# Reading a nanobody interface on an ArsR-type protein

The surface covered by this nanobody is mostly helical, with hydrophobic side chains, several arginines and an adjoining C-terminal tail. It belongs to an HTH arsR-type domain-containing protein from Chloroflexota. Every structure and outcome here is computed, not measured.

Target: MTSATRKPTNVSMDESIKALLQSKVNSFIKWDLVRFFHDTPHAKDTADNIARYIGRDLRTVEHELESLVESDILLVERVSDMSVYYLINDSPTRELIHRFMEACHDRNFRVKVINQVIQAMQFSPRHDF

Starting nanobody: QVQLVESGGGLVQAGGSLRLSCAASGNSKFAVLMGWYRQTPGSQRELVATIEIEDDEFAGNTNYVDSVKGRFTISGDNAKNTVYLQMSSLKPEDTAVYYCNLIADDEDILKPYEYWGQGTQVTVSS

Backbone model:
């Protein structure tokens, strides 16, 4: 086939991104959190402040932050009686998140992510709606 | 802010049919997906069906969980900003609270956001 000018209609979702969405970034709030830390990679802050920055419910954000720590996306540090969260300094993980965030500029890719996250939520530990 | 209102639930005999409705009101300009979920006491909320919204129309892809394929149909009415779930050949295991969901995706923010209805009970008697 020699159709030289056909524009790709979709950004592909490779197996690494599928695995990320299936087990780690498997809710919409986790997606917001990952974007926040990708866009502010030196951020180190409390759940209360992060929830305020991303416009999400504090109780839900606390739960999702802890889940991202358990899945090795974030680290947590205890400062007195407060927990502060920050992005893991693992180069392969940061590169994967960057590829995911870059692909999210495409609407068709974002719709695919939405569908994948919805599927993943059926198989993850549940929190109340 | 979007508000979702479900209706059409009730008690029906096994083998029967119901049609659920979910009317969306408020600023649904960035809606990209609507769907139905269901939940029984002590269980996680499970996906039932979704319909994609393209250019403010219910013209996109649909998706169904395997247990309802061939029995349930999701559809939309653009003029009423309403999504429907037509349920046929109902079984006792379809008994649940059914929730409507809307996912918004503002391209300027790149931040998907979800809205939920309050739910409508469907009870299928054997």
């Amino acid at each position: 086939m020699t159709s030289a000018t056909r524009k790709p209609t979709n950004v592909s979702m490779d197996e690494s991104i599928k695995a990320l969405l299936q087990s780690k970034v498997n809710s919409f709030i986790k997606w917001d959190l990952v974007r926040f830390f990708h866009d502010t990679p030196h951020a180190k802050d409390t759940a209360d402040n992060i929830a305020r920055y991303i416009g999400r419910d504090l109780r839900t954000v606390e739960h999702e932050l802890e889940s991202l720590v358990e899945s090795d996306i974030l680290l947590v540090e205890r400062v007195s009686d407060m927990s502060v969260y920050y992005l893991i300094n693992d180069s392969p993980t940061r590169e994967l998140i960057h590829r995911f965030m870059e692909a999210c500029h495409d609407r068709n890719f974002r719709v695919k992510v939405i569908n994948q996250v919805i599927q993943a939520m059926q198989f993850s530990p549940r929190h109340d709606f | 802010q979007v508000q979702l209102v479900e209706s059409g639930g009730g008690l029906v005999q096994a083998g029967g049919s119901l049609r659920l409705s979910c009317a969306a009101s408020g600023n649904s300009k960035f809606a990209v997906l609507m769907g139905w979920y269901r939940q029984t006491p002590g269980s996680q909320r499970e996906l039932v069906a979704t319909i994609e919204i393209e250019d403010d129309e219910f013209a996109g892809n649909t998706n169904y969980v395997d247990s309802v394929k061939g029995r349930f149909t999701i559809s939309g009415d653009n003029a009423k900003n309403t999504v429907y779930l037509q349920m046929s050949s109902l079984k006792p295991e379809d008994t649940a609270v059914y929730y409507c969901n809307l996912i918004a995706d503002d391209e300027d923010i790149l931040k998907p956001y979800e809205y939920w209805g309050q739910g409508t009970q469907v009870t299928v008697s054997s």

Numbering is sequential along each chain and follows no antibody scheme. Each round makes substitutions in the current lead, the best binder design so far.

## Round 1: E52D and E114M

With E52D in CDR2 and E114M in CDR3, computed binding goes up. The shorter D52 keeps the hydrogen bond to target N115 but loses contact with V111. M114 still touches target F28 and also reaches F129. Methionine plausibly suits these aromatic rings better than a charged side chain, though neither substitution is tested alone. Both are carried forward.

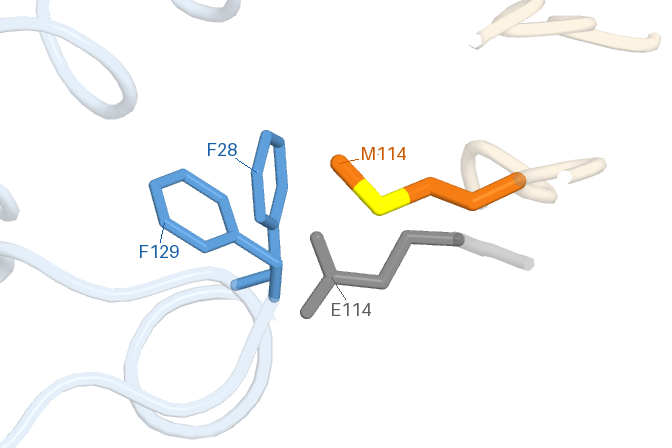
E114M beside target F28 and F129, with the old side chain gray, the new one orange and target residues blue. In every panel, a dashed line is a polar contact in that particular model; the description keeps to bonds found in a majority of the models.

## Round 2: K111E

K111E in CDR3 leaves predicted affinity about the same. Lysine lies against target D32 and near the like-charged R56. Glutamate forms a salt bridge with R56 but sits near the like-charged D32, apparently trading one repulsion for another. K111 stays.

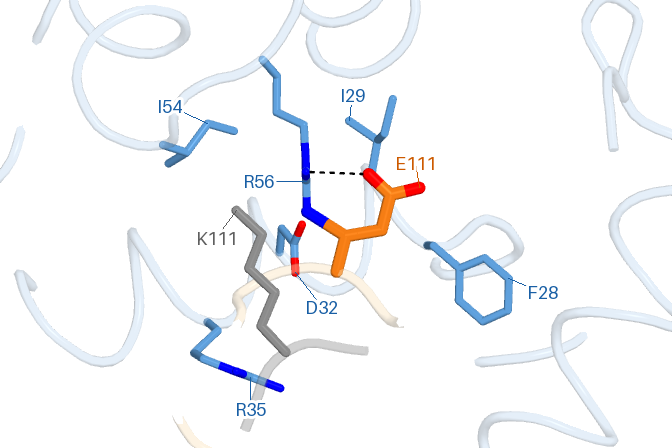
K111E with target F28, D32, R35 and R56.

## Round 3: I103L

I103L in CDR3 gives a better predicted binder. Isoleucine touches target I114 and I118, whereas leucine touches F28 and I114. Elsewhere, binder V32 meets target I114, and hydrogen bonds appear from the binder's F30 backbone to target R107 and from binder Q44 to target D128. Moving the side chain's branch point may let the whole nanobody settle better. This design becomes the current lead.

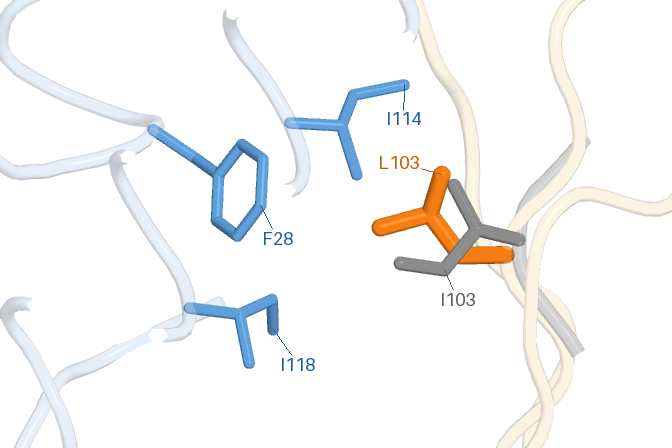
I103L with target F28, I114 and I118.

## Round 4: D105Y and L110P

Combining D105Y and L110P in CDR3 sends computed binding far down. D105 forms salt bridges with target R107 and R110, which neutral tyrosine cannot replace. P110 gives up leucine's contacts with target H105 and R110 and meets R35 and R56 instead. The nanobody shifts, and this pair alone cannot apportion the loss. Neither is kept.

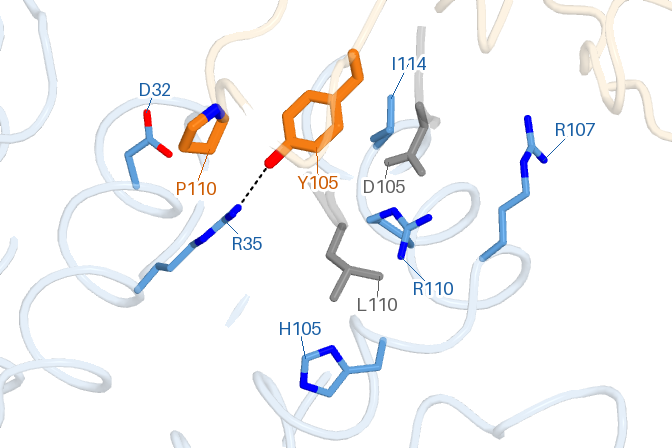
D105Y and L110P with target R35, H105, R107 and R110.

## Round 5: K111R and P112V

Predicted affinity is lower with K111R and P112V in CDR3. Binder residue 111 trades a position beside target R35 for a salt bridge with D32, but approaches the like-charged R56. V112 touches target F28, W31 and I114, as proline does. The cost may lie elsewhere, since binder F30 and Q44 lose their hydrogen bonds to target R107 and D128. Both substitutions are dropped.

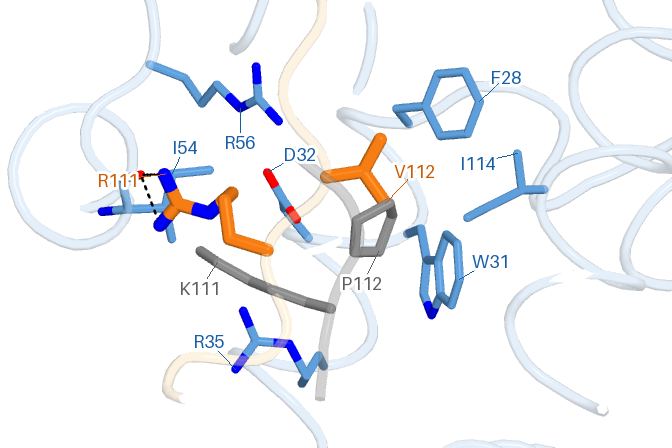
K111R and P112V with target F28, W31, D32, R56 and I114.

## Round 6: L110P

L110P alone makes a poorer predicted binder. Proline gains a backbone hydrogen bond to target R35 but loses leucine's packing against H105 and R110. Some framework contacts with the target's tail also disappear. Leucine's longer reach seems useful, and it stays.

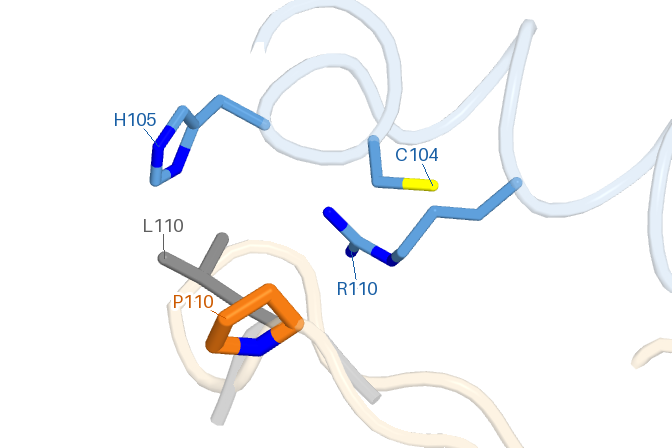
L110P with target C104, H105 and R110.

## Round 7: L33V

With L33V in CDR1, computed binding is essentially unchanged. Leucine rests against target I118, while the smaller valine only grazes I114 and N115. A new hydrogen bond from binder N63 to target Q122 may compensate. The current lead keeps L33.

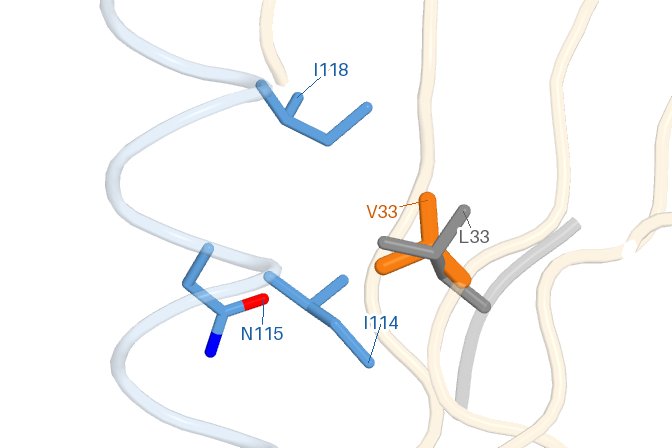
L33V with target I114, N115 and I118.

## Round 8: P112V

On its own, P112V lowers predicted affinity. Valine retains target F28 and I114 but here loses W31, and the hydrogen bonds from binder F30 and Q44 vanish. Because valine does reach W31 in round 5, proline's restraint of the loop is a likelier explanation than that contact. P112 stays.

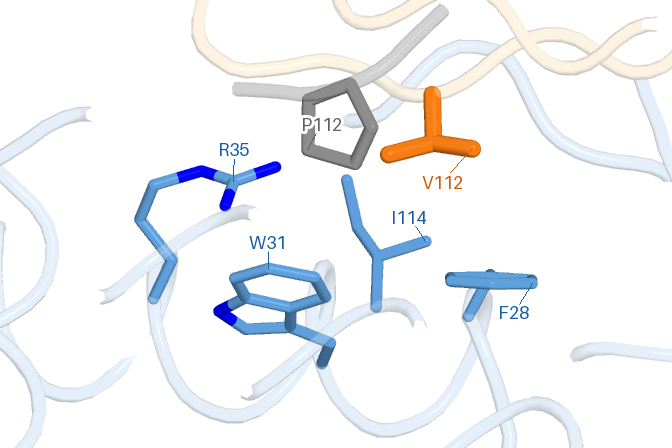
P112V with target F28, W31 and I114.

## Round 9: K111R

Computed binding goes down with K111R alone. Arginine adds a salt bridge to target D32 while remaining, like lysine, against the positive R35. Elsewhere, binder R45, N63 and D106 lose contacts with target F129, Q122 and R110, respectively. These losses may outweigh the new charge pair, and lysine is retained.

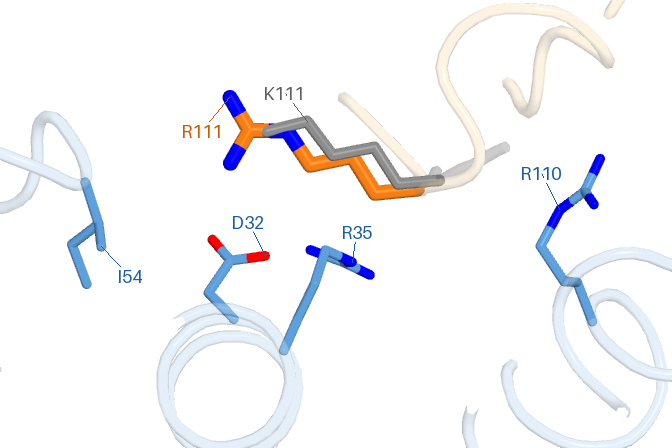
K111R with target D32, R35 and R110.

## Round 10: D105Y and K111R

D105Y together with K111R yields a poorer predicted binder. Y105 lies against target W31 and R110, without aspartate's salt bridges. R111 pairs with target D32 but nears R56, and the nanobody shifts. The new pairing evidently does not offset what is lost, so the current lead stands.

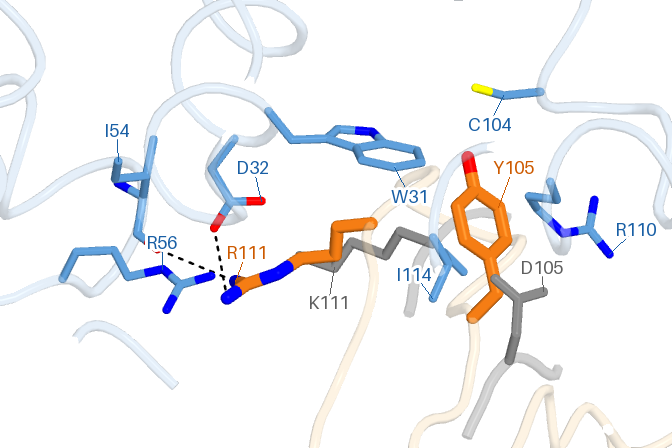
D105Y and K111R with target W31, D32, R56 and R110.

## Round 11: D105Y

For D105Y by itself, predicted affinity is lower. The ring contacts target W31, R110 and I114, but the salt bridges to R107 and R110 are gone. Binder E107 picks up a bridge to R110, yet the nanobody again shifts. This suggests that the arginine pair needs a compact acid at binder position 105, and aspartate stays.

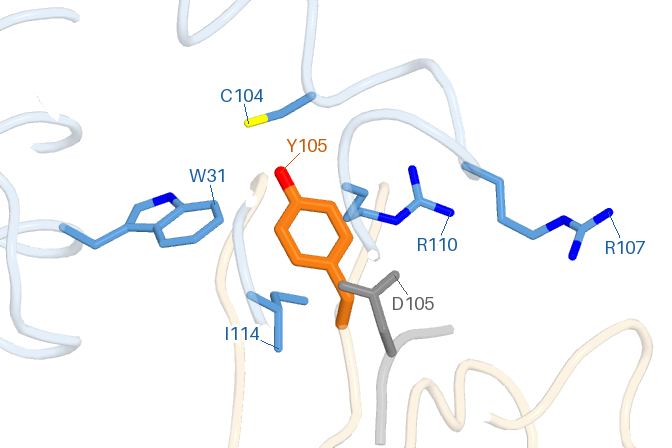
D105Y with target W31, R107, R110 and I114.

## Round 12: L33V and D55G

Pairing L33V with D55G in CDR2 makes little difference to computed binding. This time valine preserves the contact with target I118, and binder position 55 has no lasting target contact as either residue. Both positions appear tolerant of these substitutions, but neither change is adopted.

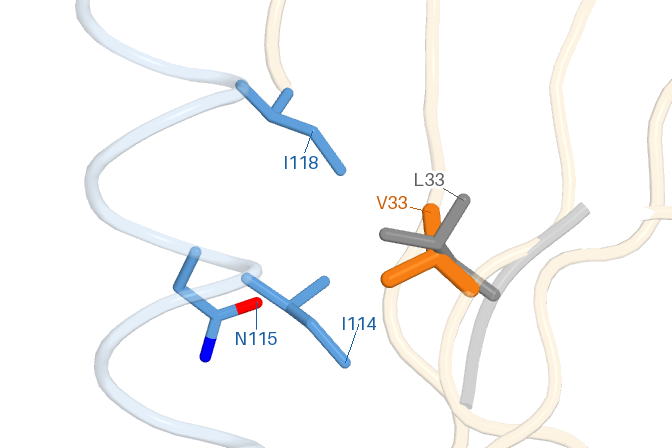
L33V with target I114, N115 and I118.

## Round 13: E54D

E54D in CDR2 gives a comparable predicted binder. Neither acid touches the target consistently, so shortening the side chain probably has little to disturb. E54 remains.

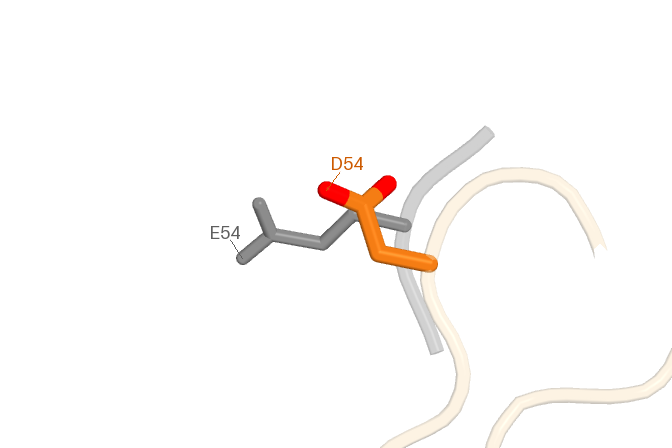
E54D, with no target residue near enough to draw.

## Round 14: T50F

T50F in CDR2 makes a far poorer predicted binder. Threonine sits against target I118, yet the larger phenylalanine only brushes N115 and I118. Binder F30 and Q44 also lose their hydrogen bonds. The ring probably cannot fit without unseating the nanobody, and T50 is kept.

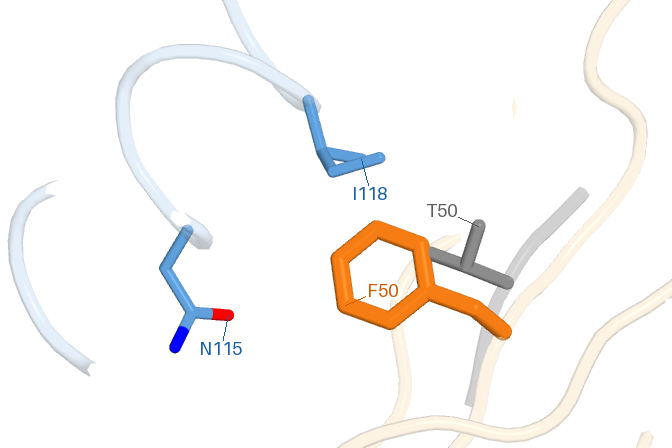
T50F with target N115 and I118.

## Round 15: A31G and L103S

With A31G in CDR1 and L103S in CDR3, predicted affinity is far lower. Beforehand, A31 lightly touches target R107 and L103 nestles against F28 and I114. Afterwards, the nanobody cannot be placed reliably, so no new contacts can be read. Small, polar serine would suit that hydrophobic patch poorly, but glycine's flexibility could also contribute. Both are rejected.

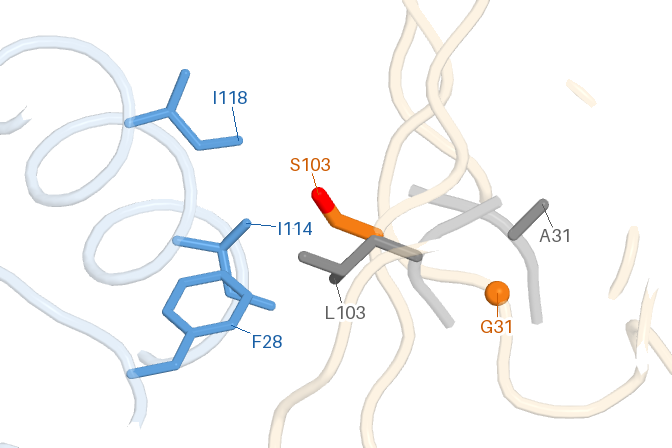
L103S and A31G with target F28, I114 and I118.

## What this target wants

The best design overall comes from round 3 and carries E52D, I103L and E114M. It is a far better predicted binder than the start, with a moderately confident modelled interface.

Final nanobody: QVQLVESGGGLVQAGGSLRLSCAASGNSKFAVLMGWYRQTPGSQRELVATIDIEDDEFAGNTNYVDSVKGRFTISGDNAKNTVYLQMSSLKPEDTAVYYCNLLADDEDILKPYMYWGQGTQVTVSS

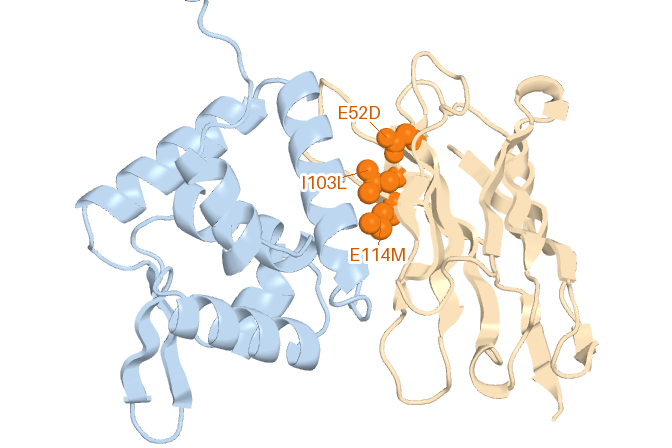
The final complex, with the target pale blue, the binder pale orange and side chains that differ from the start as orange spheres.

The predictions favor hydrophobic side chains over target F28, W31 and I114, especially binder L103 and P112. Binder M114 links target F28 to F129, although its benefit is not separated from that of E52D. They also favor binder D105 against target R107 and R110, L110 beside target H105, and a small residue such as T50 against target I118. Framework residues Q44 to L47 hold the target's tail, and substitutions with lower computed binding often disturb these contacts from a distance.

Binder positions 33, 54 and 55 tolerate the changes tried. The predictions argue against aromatic bulk at binder positions 50 and 105, proline at 110, valine at 112, the A31G and L103S pair, and arginine at 111 despite its extra salt bridge.